# Designing an antibody against a thioesterase-like protein

How does an antibody grip a surface where charged side chains, polar amides and hydrophobic patches sit side by side? Burying a polar group means stripping away its water, so the binder must offer something in return. That is the problem posed by this site on a fluoroacetyl-CoA-specific thioesterase-like domain-containing protein from Bacteroidota.

Every structure, gain, loss and tie here is computed rather than measured.

Target: MIVTAHNTAIAMGSGDLSVFATPAMIALMEKAAMELAAQYCEPGQTTVGTRVNVDHKRATAVGIEVEARAELVSQEGRKLTFRVVATDERGEIGSGEHDRFIVDREKFMSKL

Starting antibody Fv: VH: QVQLKESGPGLVAPSQSLSITCTVSGFSLEDWYVNWIRQPPGKGLEWLGMIDFFGKTTYNSALKSRLSITKDNSKSQVFLKMNSLQTDDTARYYCARLDNVVPKVSYLGYWGQGTLVTVSA VL: DIQMTQTTSSLSASLGDRVTISCRASHDIKNFLNWYQQKPDGTLKLLIYYASSLQSGVPSRFSGSGSGTDYSLTISNLEQEDVATYFCQQTEDKLFTFGGGTKLEIK

Co-folded model of the target and the binder:
């Protein structure tokens, strides 16, 4: 994706600088993990995010392309653990771990 | 501590139904798959089927018409039922928990001791 | 269905020997292969997962190798406690097929 005025810290309310927002980086990382997890779900299953533990190590300006990748590291029961990394044209800008749980779509929504 | 223990009838007559209970402790049946495996005396292991987190089952295709796996999460029990028993269904029956490193990399990490079922007139 | 073949049904060796047990799949199983040990009392445990990864608590004298359709379990420096039957199992499909087993005896 390209960093726009809409996903900066000032636009999202997470800071006062016009740089790629940490919450926007986290959303991009979670999207990568969610899409990877979906490949392993049976019909009627999905995953929900339960934990994010990442560092945002370097700022990225508006107009620069950013990308996130996820790697599935481990599973314990329904819990999936991912390594997530975000990069821009100069290399890594953030990385860490993300947890998702396999849930039944209908059962999960029925308990809200 | 993860444990599984099978409890079955011991001796069953031909044409009757087999019912075996796997009682588990140290983990939730809501979070782990359980498998059934059998071994006829002096022979190898035969996978029978499994039940997933949400109660969905997969069965050995050759035995599917005779098998039913169910569970009761609140009692920590998994049930194997097999209909139309014949003498060649004599075997030691095991339950085992399916563990995963990642979704595609799985193995039977914890096994019960097995229970012998003899099908004889 | 994927067929798993262990052509050697029994094997006899001396203490301290190195033994190799073979397993062949009818189709490429992409290293989705496990090795189990069954002791004479019938108890089972996992030794190796994903063709070559050693399970925690298993002695390092056990190792797994292979790829595609051909896989092996190797036991170095054979000990009396290694008397058991060894089974491979494929997990590439949803029908977890076992090999026929290889019984290991000490001379």
């Amino acid at each position: 994706m390209i960093v726009t005025a809409h996903n900066t810290a000032i636009a999202m309310g997470s800071g006062d600088l016009s740089v790629f927002a940490t919450p926007a980086m986290i959303a991009l990382m979670e999207k990568a993990a969610m899409e990877l997890a979906a490949q392993y779900c049976e019909p009627g299953q999905t995953t929900v995010g339960t934990r994010v533990n990442v560092d945002h190590k370097r700022a990225t300006a508006v107009g620069i392309e950013v990308e996130a990748r996820a790697e599935l590291v481990s599973q314990e029961g329904r819990k999936l653990t991912f390594r997530v990394v975000a990069t821009d044209e100069r290399g890594e800008i953030g990385s860490g771990e993300h947890d998702r749980f396999i849930v039944d779509r209908e059962k999960f929504m029925s308990k809200l | 501590q993860v444990q599984l223990k099978e409890s079955g009838p011991g001796l069953v007559a031909p044409s009757q139904s087999l019912s075996i209970t796997c009682t588990v402790s140290g983990f939730s049946l809501e979070d782990w798959y359980v498998n059934w495996i059998r071994q006829p005396p002096g022979k190898g292991l035969e996978w029978l089927g499994m039940i997933d987190f949400f109660g969905k089952t997969t069965y050995n295709s050759a035995l599917k018409s005779r098998l039913s796996i169910t569970k009761d999460n609140s009692k920590s029990q998994v049930f194997l039922k097999m209909n139309s028993l014949q003498t060649d269904d004599t075997a030691r029956y095991y339950c085992a928990r399916l563990d995963n490193v990642v979704p595609k990399v799985s193995y039977l990490g914890y096994w019960g001791q097995g229970t012998l079922v003899t099908v004889s007139a | 269905d994927i067929q798993m073949t262990q052509t050697t049904s029994s094997l006899s060796a001396s203490l301290g020997d190195r033994v190799t047990i073979s397993c062949r799949a009818s189709h490429d199983i992409k290293n989705f292969l496990n090795w189990y040990q069954q002791k004479p009392d019938g108890t089972l445990k996992l030794l190796i997962y994903y063709a070559s990864s050693l399970q925690s608590g298993v002695p390092s004298r056990f190792s797994g190798s292979g790829s595609g359709t051909d896989y092996s379990l190797t036991i170095s420096n054979l000990e009396q406690e290694d008397v058991a039957t060894y089974f491979c199992q494929q997990t590439e499909d949803k029908l977890f097929t076992f090999g026929g087993g290889t019984k290991l005896e000490i001379k």

Numbering is sequential along each chain, and VH and VL mark the antibody's residues. Each design modifies the baseline, the best design so far.

## VH D31→E and F53→M

If I introduce VH D31→E and F53→M, does binding go down?

Prediction: Yes, sharply, and no reliable complex emerges. VH D31 holds target R78 through a salt bridge and a backbone hydrogen bond, while VH F53 rests against target G77, R78 and I102. Lengthening the acid or losing the ring could upset that grip.

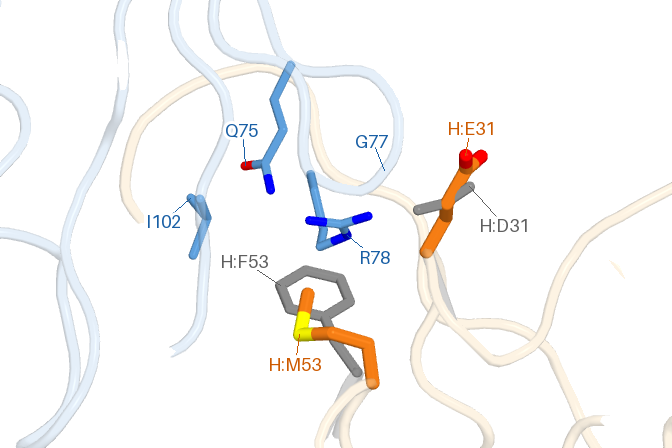
VH D31→E and F53→M overlaid on the earlier pose, with old side chains gray, new ones orange, and target Q75, G77, R78 and I102 blue. Here and below, any dashes link polar atoms that lie close in one sampled model; the text goes by what most predictions agree on, which may be fewer bonds.

## VH E30→W, K56→R and V101→T

Can VH E30→W, K56→R and V101→T out-bind the baseline?

Prediction: No, the design falls far short, without a dependable pose. The original residues bond to target R78, E42 and Q75, respectively. VH E30 and V101 do so through their backbones, so the contacts suggest no obvious culprit.

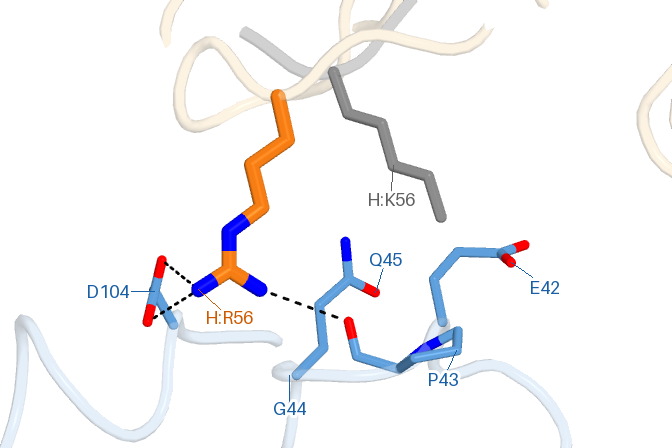
VH K56→R near target E42, Q45 and D104.

## VH F53→Y, N100→Q and V102→P

Do VH F53→Y, N100→Q and V102→P damage binding?

Prediction: They don't; binding improves, and this becomes the baseline. VH Y53 keeps the ring contacts and adds hydrogen bonds to target Q75 and the G77 backbone. The longer VH Q100 also bonds to target Q75, while VH P102 extends its position's contact from target L72 to V73 and S74.

Together, these gains seem to outweigh losing VH V101's backbone bond and VH P103's packing against target Y40 and L72.

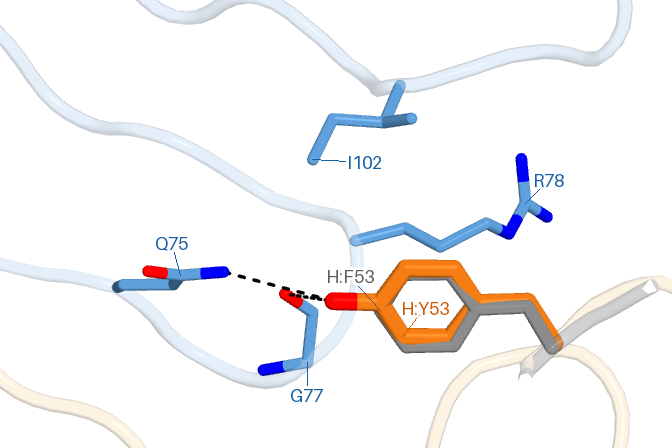
VH F53→Y beside target Q75, G77, R78 and I102.

## VH D52→Y and P103→E

Does binding drop if I introduce VH D52→Y and P103→E?

Prediction: Yes, steeply, leaving the pose uncertain. The original residues only graze target Q45 and Y40, respectively. Light contact may still leave little room for added bulk, or proline may be shaping CDR-H3.

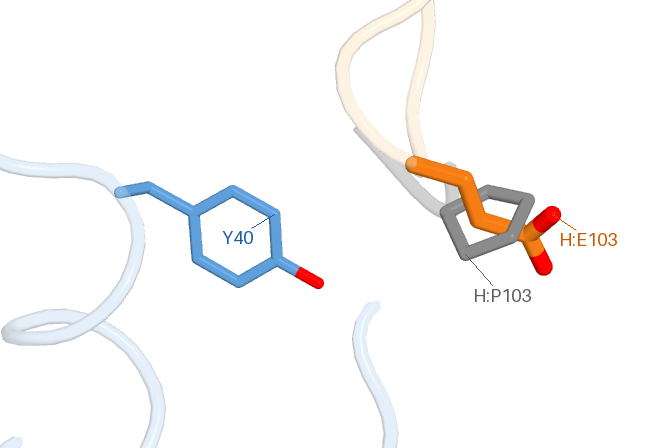
VH P103→E near target Y40.

## VH W32→Y and Q100→R

Can VH W32→Y and Q100→R beat the baseline?

Prediction: No, they fall short. The smaller ring keeps target G77 but loses E76. Arginine still touches target Q75 but lacks glutamine's hydrogen bond. Either loss could matter.

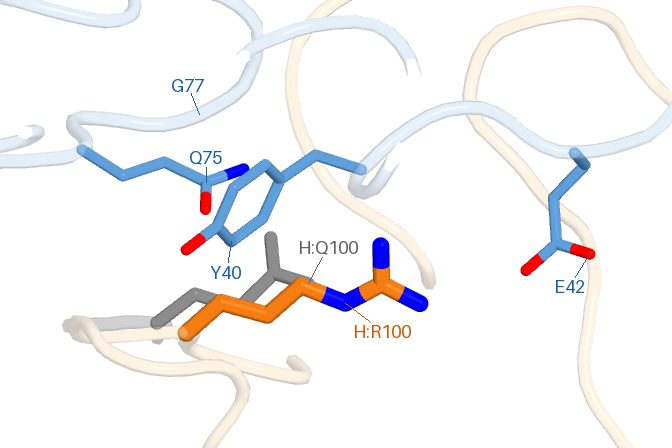
VH Q100→R near target Y40, E42, Q75 and G77.

## VH D52→Q, Y53→M and Q100→T

Do VH D52→Q, Y53→M and Q100→T harm binding?

Prediction: They do, severely, and no convincing complex forms. Methionine lacks tyrosine's hydroxyl and threonine is shorter than glutamine, so both hydrogen bonds to target Q75 are probably at risk.

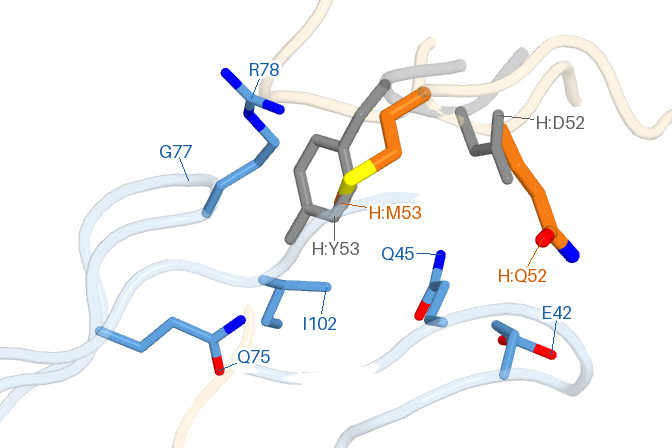
VH Y53→M and D52→Q near target Q45, Q75 and R78.

## VH D52→S and K104→F

If I make VH D52→S and K104→F, does binding fall?

Prediction: Yes, a long way, with no trustworthy pose. VH K104 lies against Q39 and Y40 on a target helix, where a rigid ring may fit worse than a flexible chain. The serine could also contribute.

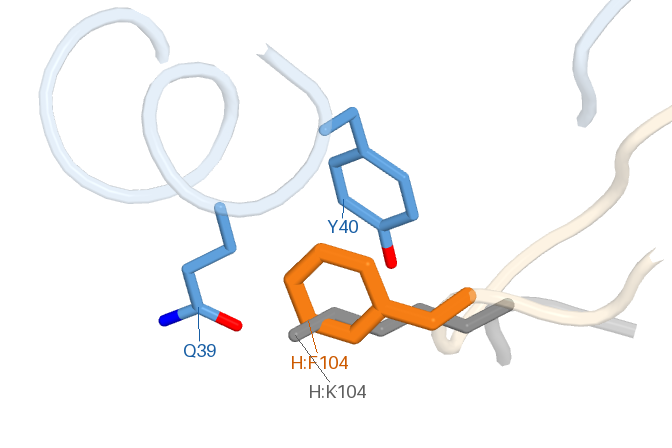
VH K104→F beside target Q39 and Y40.

## VH Y53→W, F54→M and K104→L

Can VH Y53→W, F54→M and K104→L outdo the baseline?

Prediction: No, the design fares far worse and cannot be placed reliably. VH F54 nestles among target Q45, R78, I102, V103 and D104. Removing its ring, enlarging its neighbor and replacing the helix-facing lysine may disturb several fits at once.

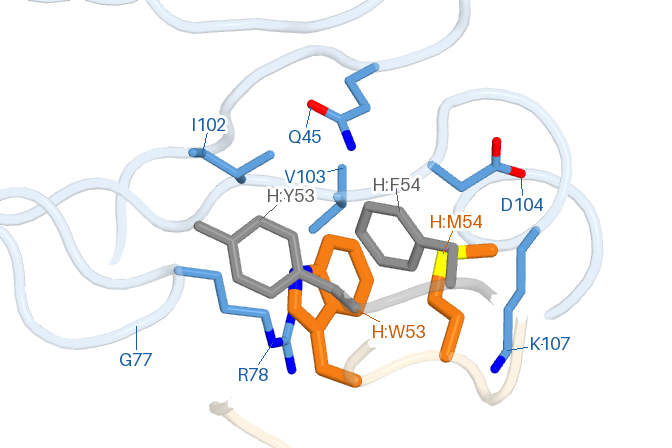
VH Y53→W and F54→M near target G77, R78, I102 and D104.

## VH F54→Y

Does VH F54→Y alone damage binding?

Prediction: It does; binding suffers greatly. Tyrosine gains hydrogen bonds to target R78 and the D104 backbone but loses packing against Q45, R78 and I102. VH Y53 also loses its bond to target Q75. Accommodating the hydroxyl apparently shifts the ring, costing more than the new bonds repay.

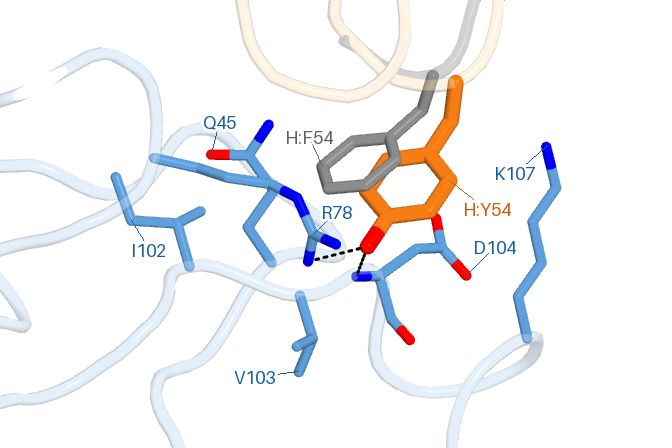
VH F54→Y among target Q45, R78, I102 and D104.

## VH D52→G and P103→Q, VL K94→Q

So if I introduce VH D52→G and P103→Q with VL K94→Q, does binding go down?

Prediction: No, it holds about steady, and the baseline stays. Target E42 loses its salt bridge to VL K94 but gains one to VH K56, plus a hydrogen bond to VH Y33. A backbone hydrogen bond forms between VH Q103 and target Y40, while VH F54's to target K107 disappears. The trades seem to cancel.

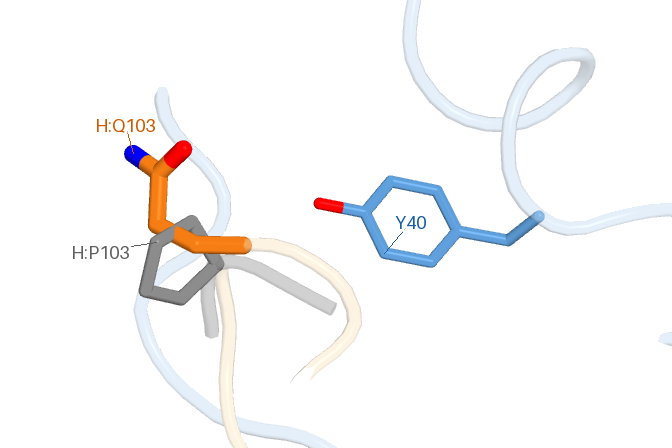
VH P103→Q beside target Y40.

## VH V101→G

Can VH V101→G out-bind the baseline?

Prediction: Yes, it can, and it is carried forward. Valine has no lasting target contact in the baseline, and glycine only brushes target Y40 and Q75, so contacts explain little. Glycine's backbone freedom may help the loop settle beside VH P102.

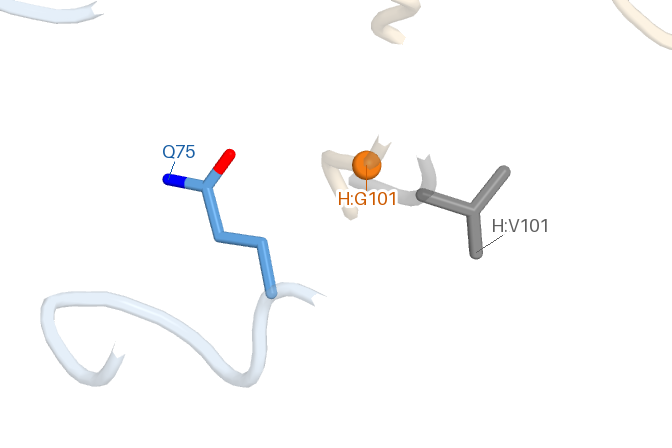
VH V101→G near target Q75.

## VH Y33→K and VL L95→Q

Do VH Y33→K and VL L95→Q weaken binding?

Prediction: They don't; binding improves, and both join the baseline. Lysine turns a glancing contact with target E42 into a salt bridge. Elsewhere, VH P102 picks up contact with target V73, and VH Y53 leaves target I102. Neither residue at VL 95 steadily touches the target, so charge pairing is the likelier explanation, though it is not tested alone.

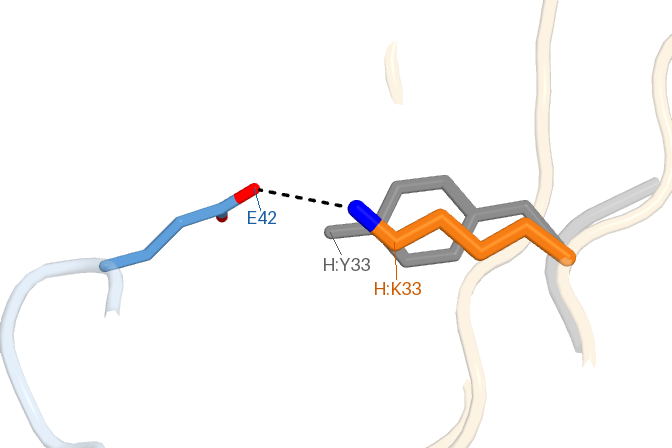
VH Y33→K beside target E42.

## VH K33→G and K104→Y

Does binding decline if I introduce VH K33→G and K104→Y?

Prediction: Yes, dramatically, with no credible pose. Glycine cannot keep the salt bridge to target E42, and tyrosine may crowd target Q39 and Y40.

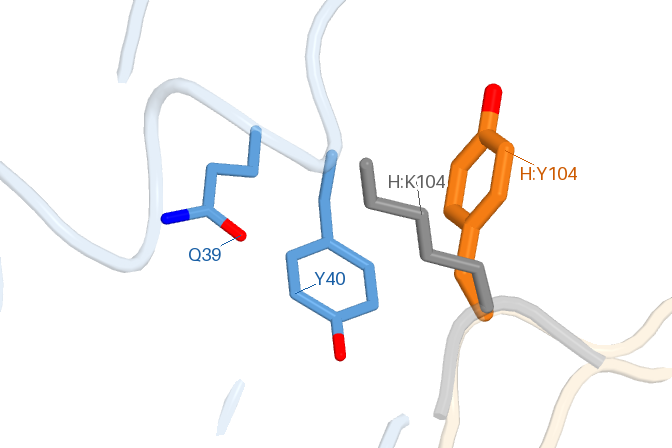
VH K104→Y overlaid on the earlier pose beside target Q39 and Y40.

## VH F54→L

Can VH F54→L bind better than the baseline?

Prediction: No, it falls far short. Of phenylalanine's broad contacts, leucine retains only target D104. Hydrophobicity alone seems insufficient without the ring's reach and flat face.

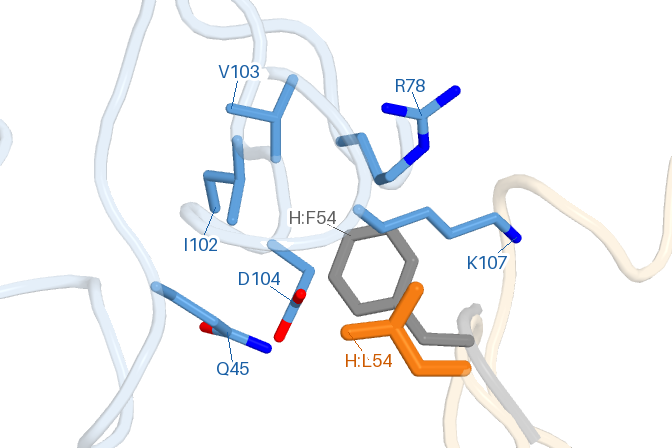
VH F54→L among target Q45, R78, I102 and D104.

## VH E30→I, F54→Y and P102→H

Do VH E30→I, F54→Y and P102→H impair binding?

Prediction: They do, badly, leaving no well-defined complex. The tyrosine already fares poorly alone. The other substitutions may also disturb the backbone bond to target R78 and the packing along target L72 to S74.

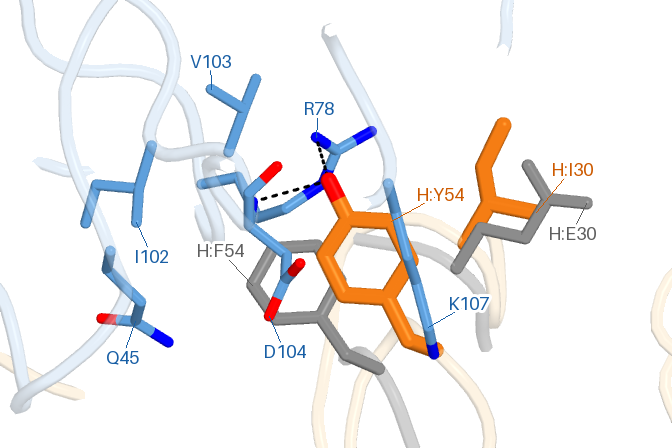
VH F54→Y and E30→I near target R78, I102 and D104.

## VH E30→Y, Y53→A and F54→K

If I introduce VH E30→Y, Y53→A and F54→K, does binding drop?

Prediction: Yes, heavily, and the placement is unreliable. Both CDR-H2 rings around target R78 disappear, and lysine may bring an unwelcome positive charge near that arginine.

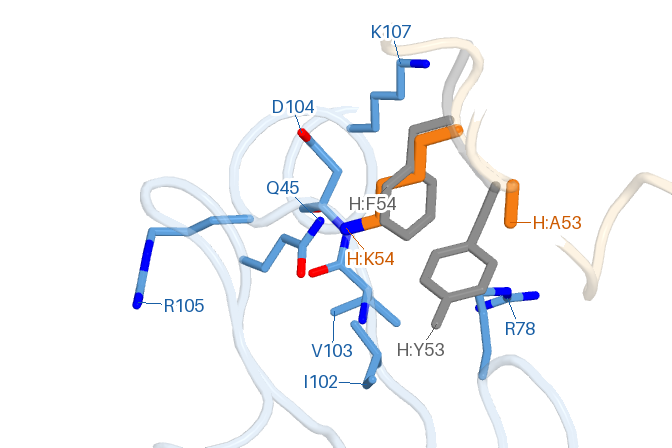
VH F54→K and Y53→A overlaid on the earlier pose near target R78, I102 and K107.

## VH G101→L and P102→E

Can VH G101→L and P102→E surpass the baseline?

Prediction: No, they do much worse, with no secure pose. Replacing both glycine and proline may reshape the turn that lies against target L72, V73 and S74.

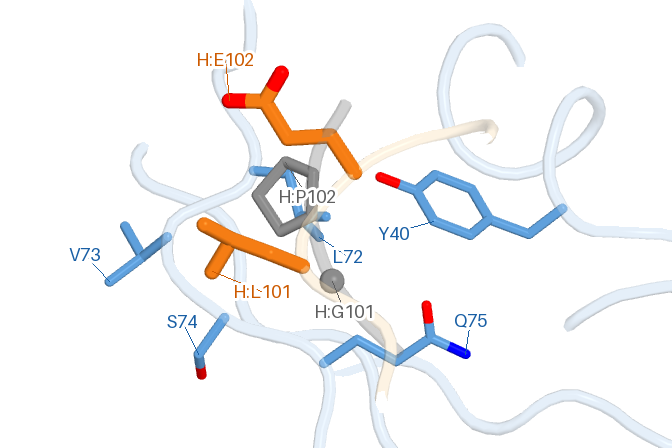
VH G101→L and P102→E near target Y40 and L72 to Q75.

## What this target wants

The best design carries VH Y33→K, F53→Y, N100→Q, V101→G and V102→P, plus VL L95→Q. Its predicted binding is far better than the starting antibody's, and its interface is confidently modelled.

Final design: VH: QVQLKESGPGLVAPSQSLSITCTVSGFSLEDWKVNWIRQPPGKGLEWLGMIDYFGKTTYNSALKSRLSITKDNSKSQVFLKMNSLQTDDTARYYCARLDQGPPKVSYLGYWGQGTLVTVSA VL: DIQMTQTTSSLSASLGDRVTISCRASHDIKNFLNWYQQKPDGTLKLLIYYASSLQSGVPSRFSGSGSGTDYSLTISNLEQEDVATYFCQQTEDKQFTFGGGTKLEIK

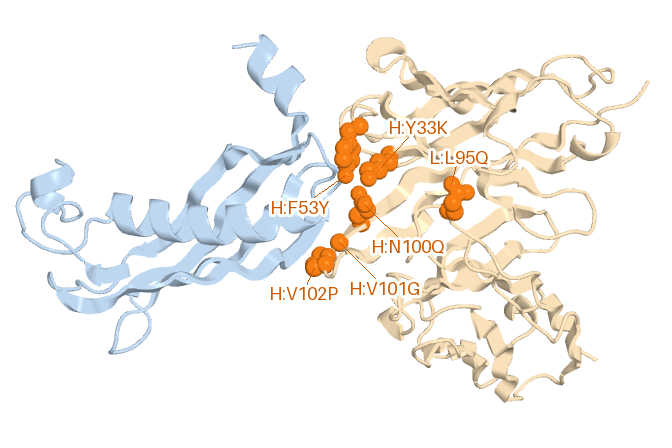
The final complex, with the target pale blue, the antibody pale orange and substituted side chains as orange spheres.

The predictions favor phenylalanine at VH 54, against target Q45, R78 and I102 to D104. Around target E76 to R78, they favor keeping aromatic rings at VH 32 and 53 and aspartate at VH 31. VH Y53's hydrogen bonds are absent from the final model, so its ring may matter more than its hydroxyl.

Target E42 pairs with lysines at VH 33 and VL 94, although the latter is replaced in a design that ties. In CDR-H3, the favored combination is glutamine at VH 100 for target Q75, glycine and proline at VH 101 and 102 beside the strand, and lysine at VH 104 against the helix.

The clearest substitutions to avoid are tyrosine and leucine at VH 54, each costly by itself. Removing the VH 53 ring or putting a hydrophobic or aromatic residue at VH 104 also looks risky, though that evidence comes only from combined substitutions.